The surface this antibody Fv covers is a patch of helices and loops on an RNA-directed DNA polymerase from Pseudomonadota, where exposed hydrophobic side chains lie among charged ones. All structures and binding outcomes here are computed predictions, not assay measurements.

Target: MRQTIRGWHLQLKCDKSLADLSAMFNPILRGWHQYYGRFYESAMSAVWRHLNDYLTRWLMRKHKRRARHKTRARQALGRLAQKFPEAFWHWRLGCVPKAG

Starting design: VH: EVQLVESGGGLVQPGGSLRLSCAASGFTFSNSFMNWVRQAPGKGLEWVGEIRNKVFGSTTHYAESVKGRFTISRDDSKNSLYLQMNSLKTEDTAVYYCARGDYDPNSPPPRRLGLDPWGQGTTVTVSS VL: DIVMTQTPLSLSVTPGQPASISCKSSQSLLNEFDKTDLNWVLQKPGQSPQRLIYEASKRFSGVPDRFSGSGSGTDFTLKISRVEAEDVGVYYCMQDDDGYTFGQGTKLEIK

Folding the sequences together gives this model.
């Protein structure tokens, strides 16, 4: 699962909107949760945290003039997840980036 | 079929306390973000506060006018929303509505659909 | 806090004539998914509020097509092309971008 996320090269998809990423990945994330989540819940939490780190890096690439501040990008993503908990499947499960 | 029914309104003196209830049916209450909205006599709608679902820690947010005096809580096993009102003022006289924050979870980008449903309201009168 | 300002606060209309209500927000209501978090809500006399429009311009199911919403950014308009007796009540704009905030309301009456 983590190697699949890494193979997406999310940080290089600067032309995608956040809505595009939600539409592309949510079916996959839902399927992973359905297939693995019953018996591997703690391992799935690690996968969800890894995905949040990748989304943070994507946000840094999309806003190149702010690329130097990973903590600020993570906090911005965390505020977004609080505002739109449904945007990604794992956010609906409560695995959100820290906002502050 | 989706319904919210408020209860617990009444007459209370300034400085008193009152607890409102909102019974929900026809939807999965435990997944919902819930709100209280009030309307003073002859006035417009005023948001009072919200409570999020358990996944988001059942966190609460309040309008500045009620912060520290009002507490929103929920009991998902009873499909019920509550508003505890303390240190009541005459300015708190209003019809109190509960309302669900609605959204479309199946749209590829999520869609916010405002507040729906609304209950019928329960009247709180704060008077000497 | 997002402040919502409606004009006019009261409107008296001859049946069959158009009506127009303006709403301004203190900041843009365009969200991170490129949707506009503006709603229109109607409260008929003696009733609970009911929703009319979401995303500035989209009618909810059951709302007649004589109701139309428009606008973007901070400036929004609700139009009723031909007012009917059942349209009387108070119209509120409401933002749902950051919490909920209502305009002051516009009371629509029939002449």
């Amino acid at each position: 699962m983590r190697q699949t996320i890494r193979g997406w090269h999310l940080q290089l998809k600067c032309d995608k909107s956040l809505a595009d990423l939600s539409a592309m990945f949510n079916p996959i994330l839902r399927g992973w949760h359905q297939y693995y989540g019953r018996f591997y819940e703690s391992a799935m939490s690690a996968v969800w945290r890894h995905l949040n780190d990748y989304l943070t890096r994507w946000l840094m690439r999309k806003h190149k003039r702010r690329a130097r501040h990973k903590t600020r990008a993570r906090q911005a993503l965390g505020r977004l997840a609080q505002k739109f908990p449904e945007a990604f499947w794992h956010w609906r499960l409560g695995c959100v980036p820290k906002a502050g | 079929e989706v319904q919210l029914v408020e209860s617990g309104g009444g007459l209370v003196q300034p400085g008193g306390s009152l607890r409102l209830s909102c019974a929900a049916s026809g939807f999965t209450f435990s997944n919902s973000f819930m709100n209280w909205v009030r309307q003073a006599p002859g006035k417009g709608l005023e948001w009072v506060g919200e409570i999020r679902n358990k996944v988001f820690g059942s966190t609460t947010h309040y309008a500045e006018s009620v912060k520290g005096r009002f507490t929103i809580s929920r009991d998902d096993s009873k499909n019920s929303l509550y508003l505890q009102m303390n240190s009541l003022k005459t300015e708190d006289t209003a019809v109190y509505y509960c309302a669900r924050g609605d959204y479309d979870p199946n749209s590829p980008p999520p869609r916010r659909l405002g507040l729906d449903p609304w209950g019928q309201g329960t009247t709180v009168t704060v008077s000497s | 806090d997002i402040v919502m300002t409606q004009t006019p606060l009261s409107l008296s209309v001859t049946p069959g004539q158009p009506a127009s209500i303006s709403c301004k927000s203190s900041q843009s209501l365009l969200n991170e998914f490129d949707k506009t978090d503006l709603n229109w809500v109607l409260q008929k006399p003696g009733q609970s509020p009911q929703r009319l429009i979401y995303e500035a311009s989209k009618r909810f199911s059951g709302v007649p097509d004589r109701f139309s919403g428009s606008g973007s950014g901070t400036d929004f308009t609700l139009k009723i092309s031909r007012v009917e007796a059942e349209d009387v009540g108070v119209y509120y704009c409401m933002q749902d971008d950051d919490g909920y905030t209502f305009g002051q309301g516009t009371k629509l009456e029939i002449k």

Binder residues carry H: or L: for the heavy or light chain, and target residues have no prefix. Numbering is sequential along each chain. At the start, the light chain gathers around Lys83 and Phe84, CDR-H2 meets Gln82 and Pro85, and CDR-H3 reaches from Glu86 to Ala19 and Ala23. Each variant is built on and compared with the reference, the best design so far.

## Variant 1

Glutamine in place of H:Phe56 (CDR-H2), with tyrosine in place of L:Asp97 (CDR-L3), is predicted to be tolerated, without gain, so the reference stays. The glutamine trades packing on Gln82 and Val96 for a hydrogen bond to the Trp91 backbone. The tyrosine replaces a salt bridge to Lys83 with a hydrogen bond and packing. These exchanges may roughly cancel.

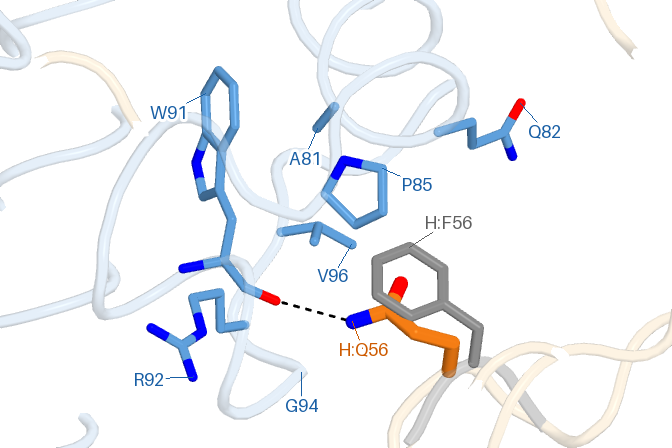
Glutamine (orange) in place of H:Phe56 (gray), with target residues including Gln82, Pro85 and Trp91 in blue. In every panel, a dashed line is a polar contact in that particular model; the discussion ignores those that don't recur across predictions.

## Variant 2

With tyrosines in place of L:Asn31 (CDR-L1) and L:Asp97, the design scores below the reference. The original residues touch Phe84 and Lys83, respectively, but the variant cannot be placed reliably, so its contacts are unknown.

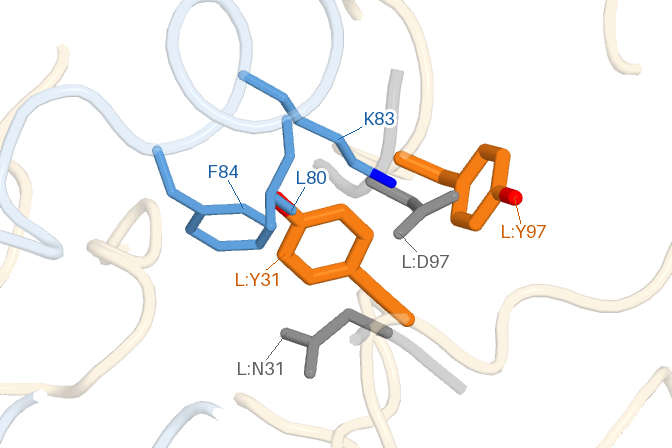
Tyrosines in place of L:Asn31 and L:Asp97, overlaid on the reference pose near Lys83 and Phe84.

## Variant 3

Tyrosine in place of H:Pro105 (CDR-H3), with leucine in place of L:Phe33 (CDR-L1), is predicted to bind better and becomes the reference. The proline only grazes Arg92, whereas the tyrosine lies against both Glu86 and Arg92. Leucine keeps the phenylalanine's hydrophobic partners: Leu18, Ala19, Phe84 and Ala87. The added packing may help, though neither mutation is tested alone.

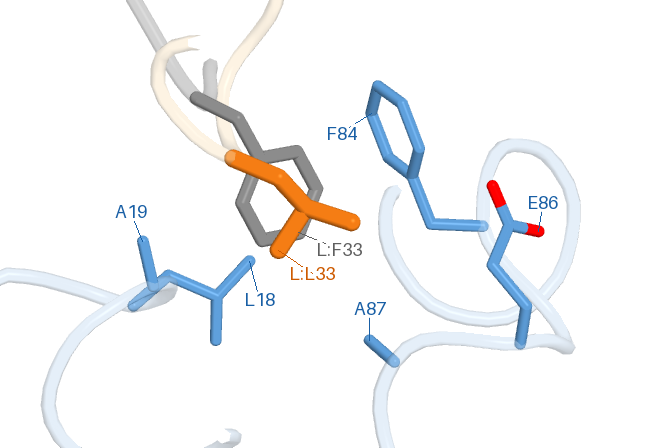
Leucine in place of L:Phe33, beside Leu18, Ala19, Phe84 and Ala87.

## Variant 4

Glutamate in place of L:Asp34 (CDR-L1), with tyrosine in place of L:Asp97, scores about level with the reference and is not kept. The longer acid retains Ala19 and reaches Ser17 with a hydrogen bond. The tyrosine again gives up the Lys83 salt bridge for uncharged contacts, and H:Phe56 loses Val96.

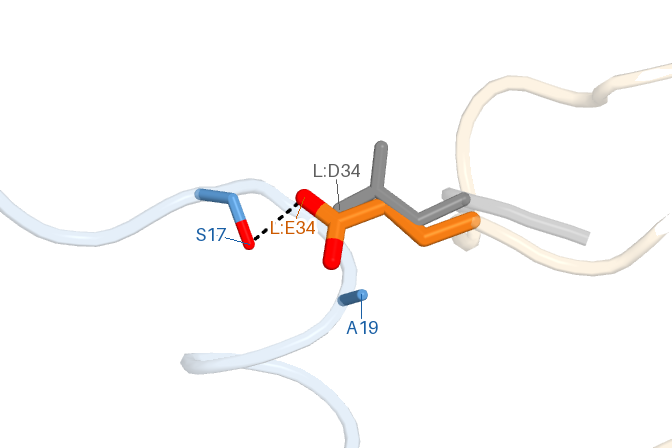
Glutamate in place of L:Asp34, near Ser17 and Ala19.

## Variant 5

Aspartate in place of H:Asn106 and arginine in place of H:Pro108, both in CDR-H3, are together predicted to be advantageous and are carried forward. A hydrogen bond to Arg30 becomes a salt bridge, while the long arginine extends packing from Ala23 to Pro27. Elsewhere, contacts form with Glu86, Trp89 and Gly94, and one with Leu80 is lost. Charge pairing and wider coverage could both contribute.

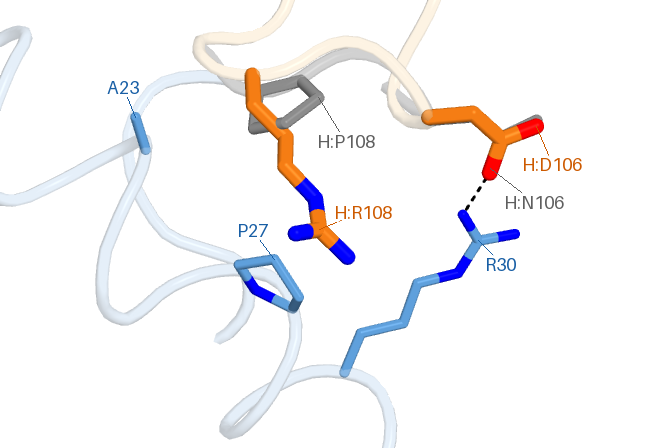
Aspartate in place of H:Asn106 and arginine in place of H:Pro108, with Ala23, Pro27 and Arg30.

## Variant 6

With isoleucine in place of H:Pro109 (CDR-H3) and tyrosine in place of L:Asp34, the design is expected to be a weaker binder. The tyrosine keeps Ala19 and adds Ser17, but the isoleucine loses the proline's hold on Ala19, and neighboring H:Arg108 leaves Ala23. Proline's rigid ring may help shape this loop.

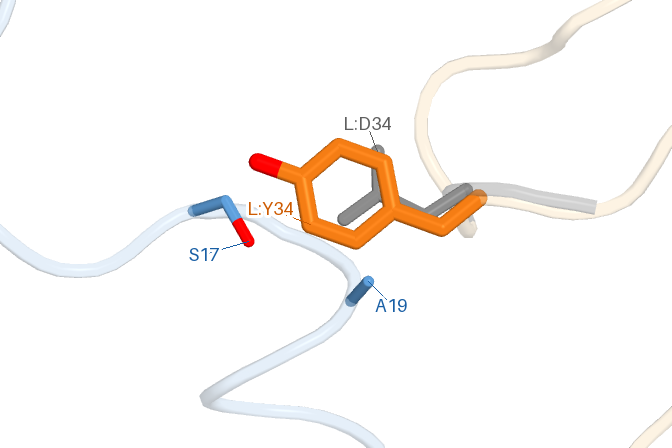
Tyrosine in place of L:Asp34, near Ser17 and Ala19.

## Variant 7

Isoleucine in place of H:Phe56, with lysine in place of H:Pro109, is predicted to bind worse. Isoleucine retains Pro85 and Arg92 but lacks the ring's reach to Gln82, Trp91 and Val96. Lysine loses Ala19 and finds no stable partner. The binder shifts, and H:Tyr105 stops packing against Trp89 and Arg92.

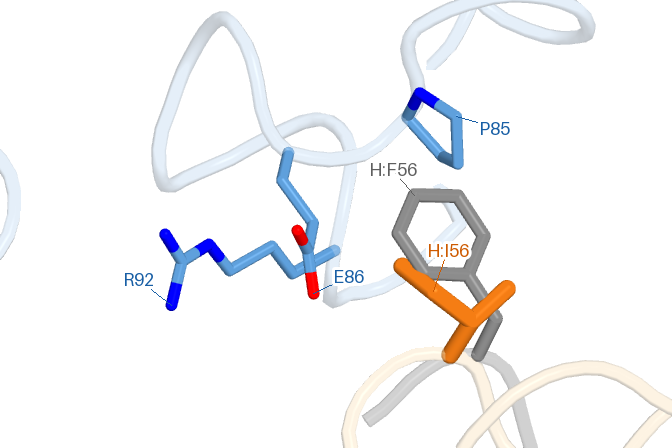
Isoleucine in place of H:Phe56 near Pro85, Glu86 and Arg92, with the reference overlaid on the new pose.

## Variant 8

Asparagine in place of L:Leu33, with phenylalanine in place of L:Asp34, scores far below the reference. No dependable pose emerges. Polar asparagine plausibly suits Leu18, Phe84 and Ala87 less well than leucine does, though a bulky ring beside Ala19 could also be costly.

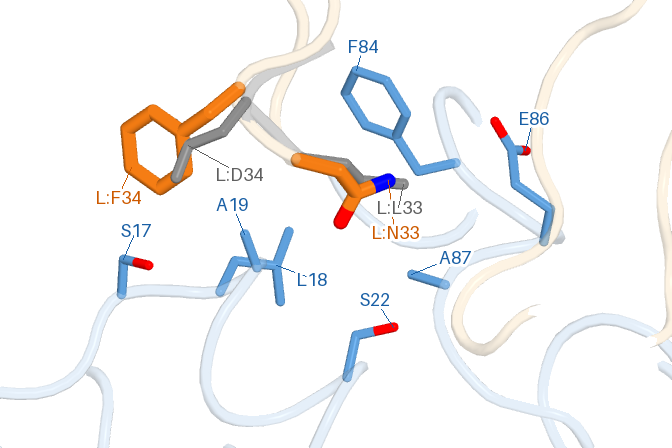
Asparagine in place of L:Leu33 and phenylalanine in place of L:Asp34, overlaid on the reference pose near Leu18, Ala19 and Phe84.

## Variant 9

Proline in place of H:Val55 (CDR-H2) is predicted to be advantageous and joins the reference. It keeps the valine's contact with Leu93, while Gly94 passes to H:Phe56. The gain belongs to this lone mutation, but contacts hardly explain it. Proline may steady a favorable loop shape.

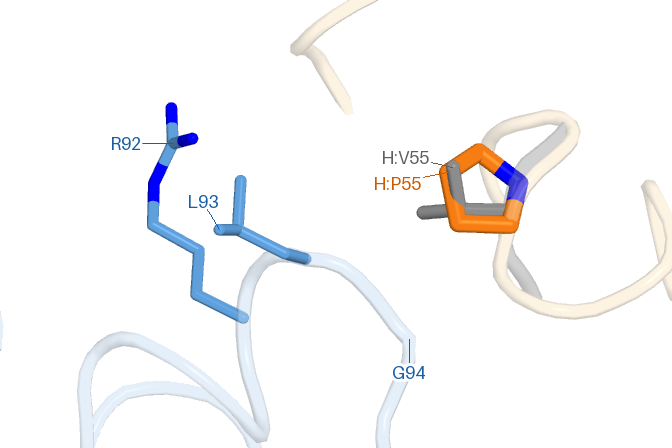
Proline in place of H:Val55, beside Arg92, Leu93 and Gly94.

## Variant 10

Proline in place of H:Asn31 (CDR-H1) is predicted to be neutral and is not adopted. Where asparagine only brushes Arg92, the proline's backbone forms a hydrogen bond to it, showing that an extra bond need not improve a design.

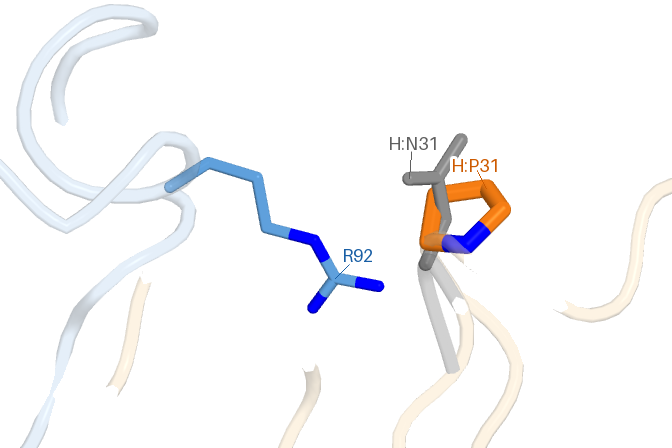
Proline in place of H:Asn31, next to Arg92.

## Variant 11

Methionine in place of H:Phe33 (CDR-H1), with leucine in place of L:Asp97, is predicted to be severely damaging. The pair removes an aromatic ring from Pro85 and a charged partner from Lys83. Unlike tyrosine, leucine's side chain offers the lysine no hydrogen bond. Either loss may matter, but the pose is too uncertain to tell.

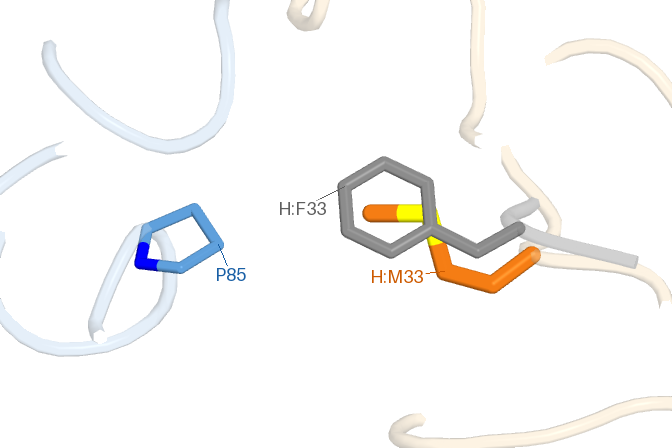
Methionine in place of H:Phe33, overlaid on the reference pose beside Pro85.

## Variant 12

With glutamate in place of H:Phe56 and phenylalanine in place of H:Pro110 (CDR-H3), the design is expected to be a much weaker binder. Its placement is unresolved. An acid may fit poorly where the ring covers Pro85 and Trp91, and replacing the proline against Glu86 may distort CDR-H3.

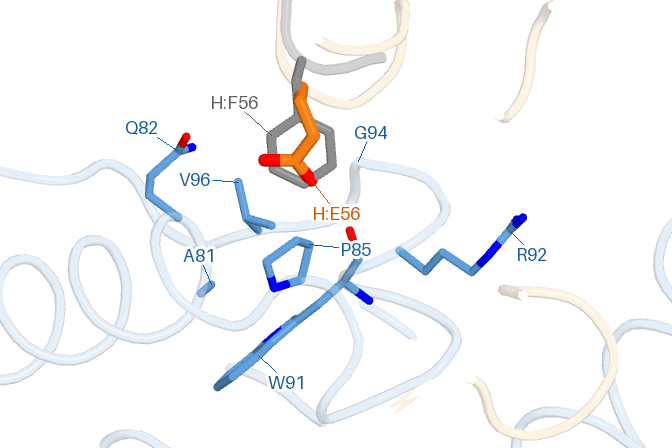
Glutamate in place of H:Phe56, overlaid on the reference pose near Gln82, Pro85 and Trp91.

## Variant 13

Serine in place of H:Arg52 (CDR-H2), with valine back in place of H:Pro55, is predicted to bind far worse. There is no trustworthy pose, but serine is probably too short to reproduce the arginine's hydrogen bonds to Gln82. The valine also undoes the earlier gain beside Leu93.

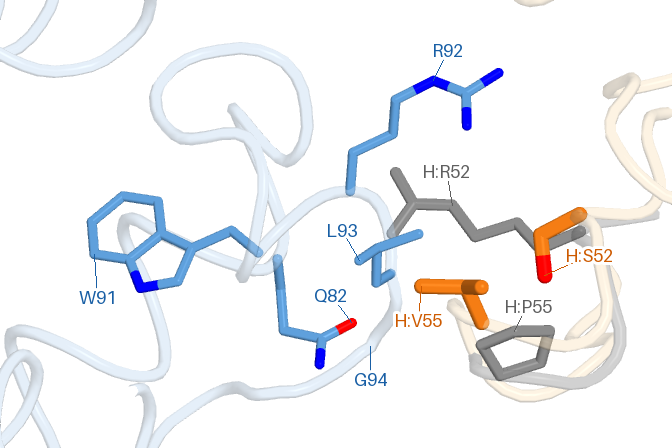
Serine in place of H:Arg52 and valine in place of H:Pro55, overlaid on the reference pose near Gln82 and Leu93.

## Variant 14

Aspartate in place of H:Asn31, with arginine in place of H:Phe56, scores above the reference and replaces it. The aspartate's backbone bonds to Arg92. The arginine exchanges broad packing for hydrogen bonds to Gln82 and the backbones of Ala81 and Trp91, while H:Arg52 loses its bond to the Gln82 side chain. Backbone carbonyls would plausibly welcome a long, positive donor more than glutamate, although the two mutations' effects are not separated.

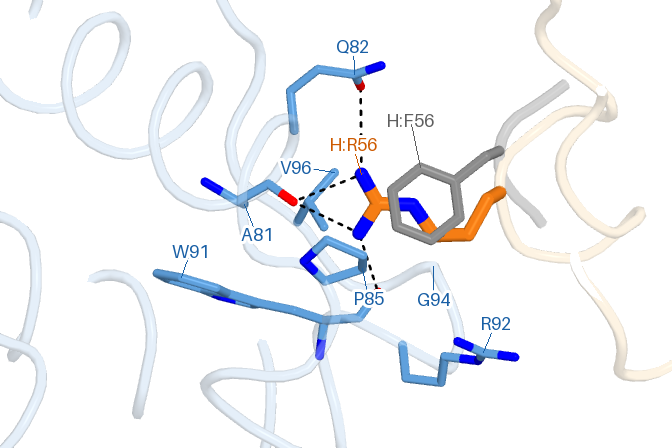
Arginine in place of H:Phe56, among Ala81, Gln82, Trp91 and Arg92.

## Variant 15

With tyrosine in place of H:Gly101 (CDR-H3) and alanine in place of L:Asp37 (CDR-L1), the design is expected to be a stronger binder and becomes the reference. Neither position touches the target consistently, before or after. However, L:Glu32 regains Leu80 and L:Leu33 regains Ala19, suggesting an indirect effect on loop position.

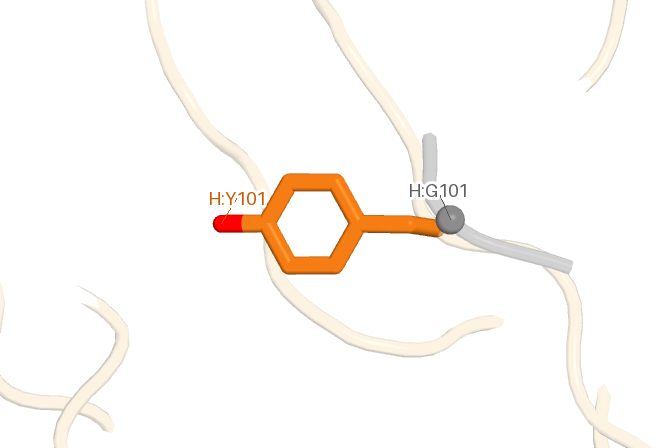
Tyrosine in place of H:Gly101, with no target residue close enough to draw.

## Variant 16

Glutamine in place of H:Arg108, with isoleucine in place of L:Asn31, is predicted to be damaging. Local contacts do not explain this, since glutamine keeps Ala23 and Pro27 and isoleucine keeps Phe84. Contacts lost elsewhere, with Pro85, Arg92 and Ala19, may outweigh a new salt bridge from L:Lys35 to Glu86.

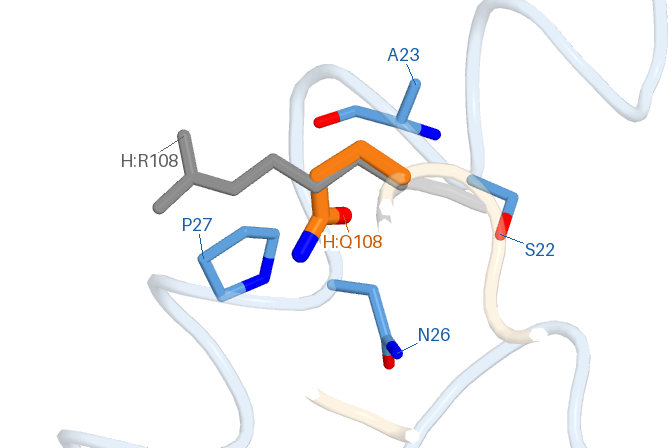
Glutamine in place of H:Arg108, near Ala23 and Pro27.

## Variant 17

Leucine in place of H:Tyr103 (CDR-H3), with glycine in place of H:Pro109, scores below the reference. Leucine keeps Glu86 but loses Arg92, and glycine loses Ala19. H:Tyr105 swaps hydrogen bonds with Arg30 and Arg92 for one to the Glu86 backbone, perhaps reflecting a looser loop.

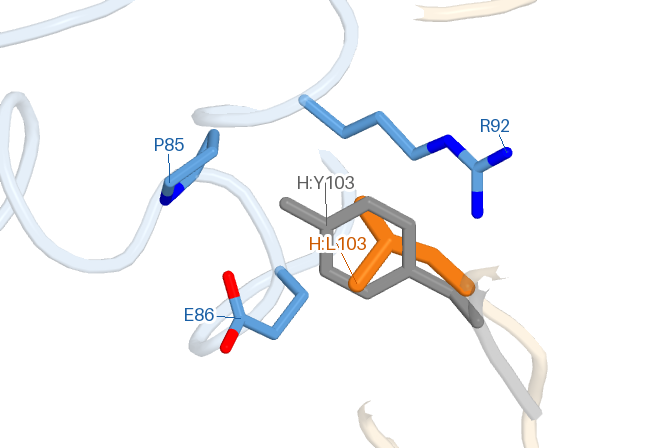
Leucine in place of H:Tyr103, near Pro85, Glu86 and Arg92.

## What the target wants

Variant 15 is the best design overall, and is predicted to bind far better than the start.

Its sequence: VH: EVQLVESGGGLVQPGGSLRLSCAASGFTFSDSFMNWVRQAPGKGLEWVGEIRNKPRGSTTHYAESVKGRFTISRDDSKNSLYLQMNSLKTEDTAVYYCARYDYDYDSRPPRRLGLDPWGQGTTVTVSS VL: DIVMTQTPLSLSVTPGQPASISCKSSQSLLNELDKTALNWVLQKPGQSPQRLIYEASKRFSGVPDRFSGSGSGTDFTLKISRVEAEDVGVYYCMQDDDGYTFGQGTKLEIK

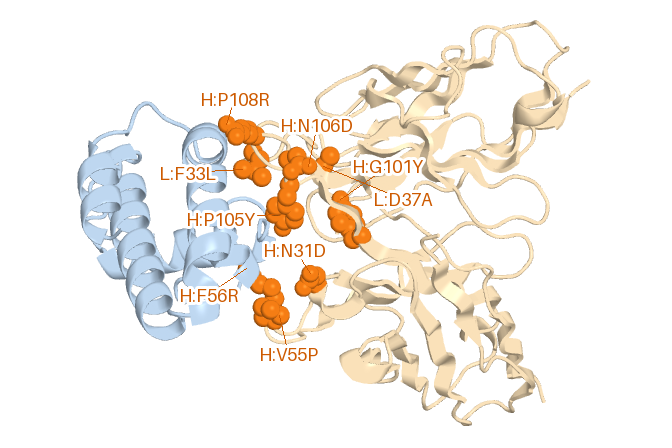
The final complex, with the target pale blue, the binder pale orange and mutated side chains as orange spheres.

The predictions favor hydrophobic cover at the center of the site: L:Leu33 on Leu18, Phe84 and Ala87, and H:Phe33 on Pro85. Around it, they favor acids facing basic residues, with L:Glu32 and L:Asp97 at Lys83 and H:Asp106 at Arg30. The long donors H:Arg52 and H:Arg56 suit the backbone around Gln82, the rings of H:Tyr103 and H:Tyr105 suit Glu86 and Arg92, and H:Arg108 spans Ala23 and Pro27. Loop shape also appears to matter, through H:Pro55, H:Pro109 and the pairing of H:Tyr101 with L:Ala37.

The predictions argue against a polar residue in place of L:Leu33, a short one in place of H:Arg52, an acid in place of H:Arg56, a purely hydrophobic one in place of L:Asp97, and replacing H:Pro109 or H:Pro110. Each of these cautions comes from paired mutations, so it remains an inference about the individual position.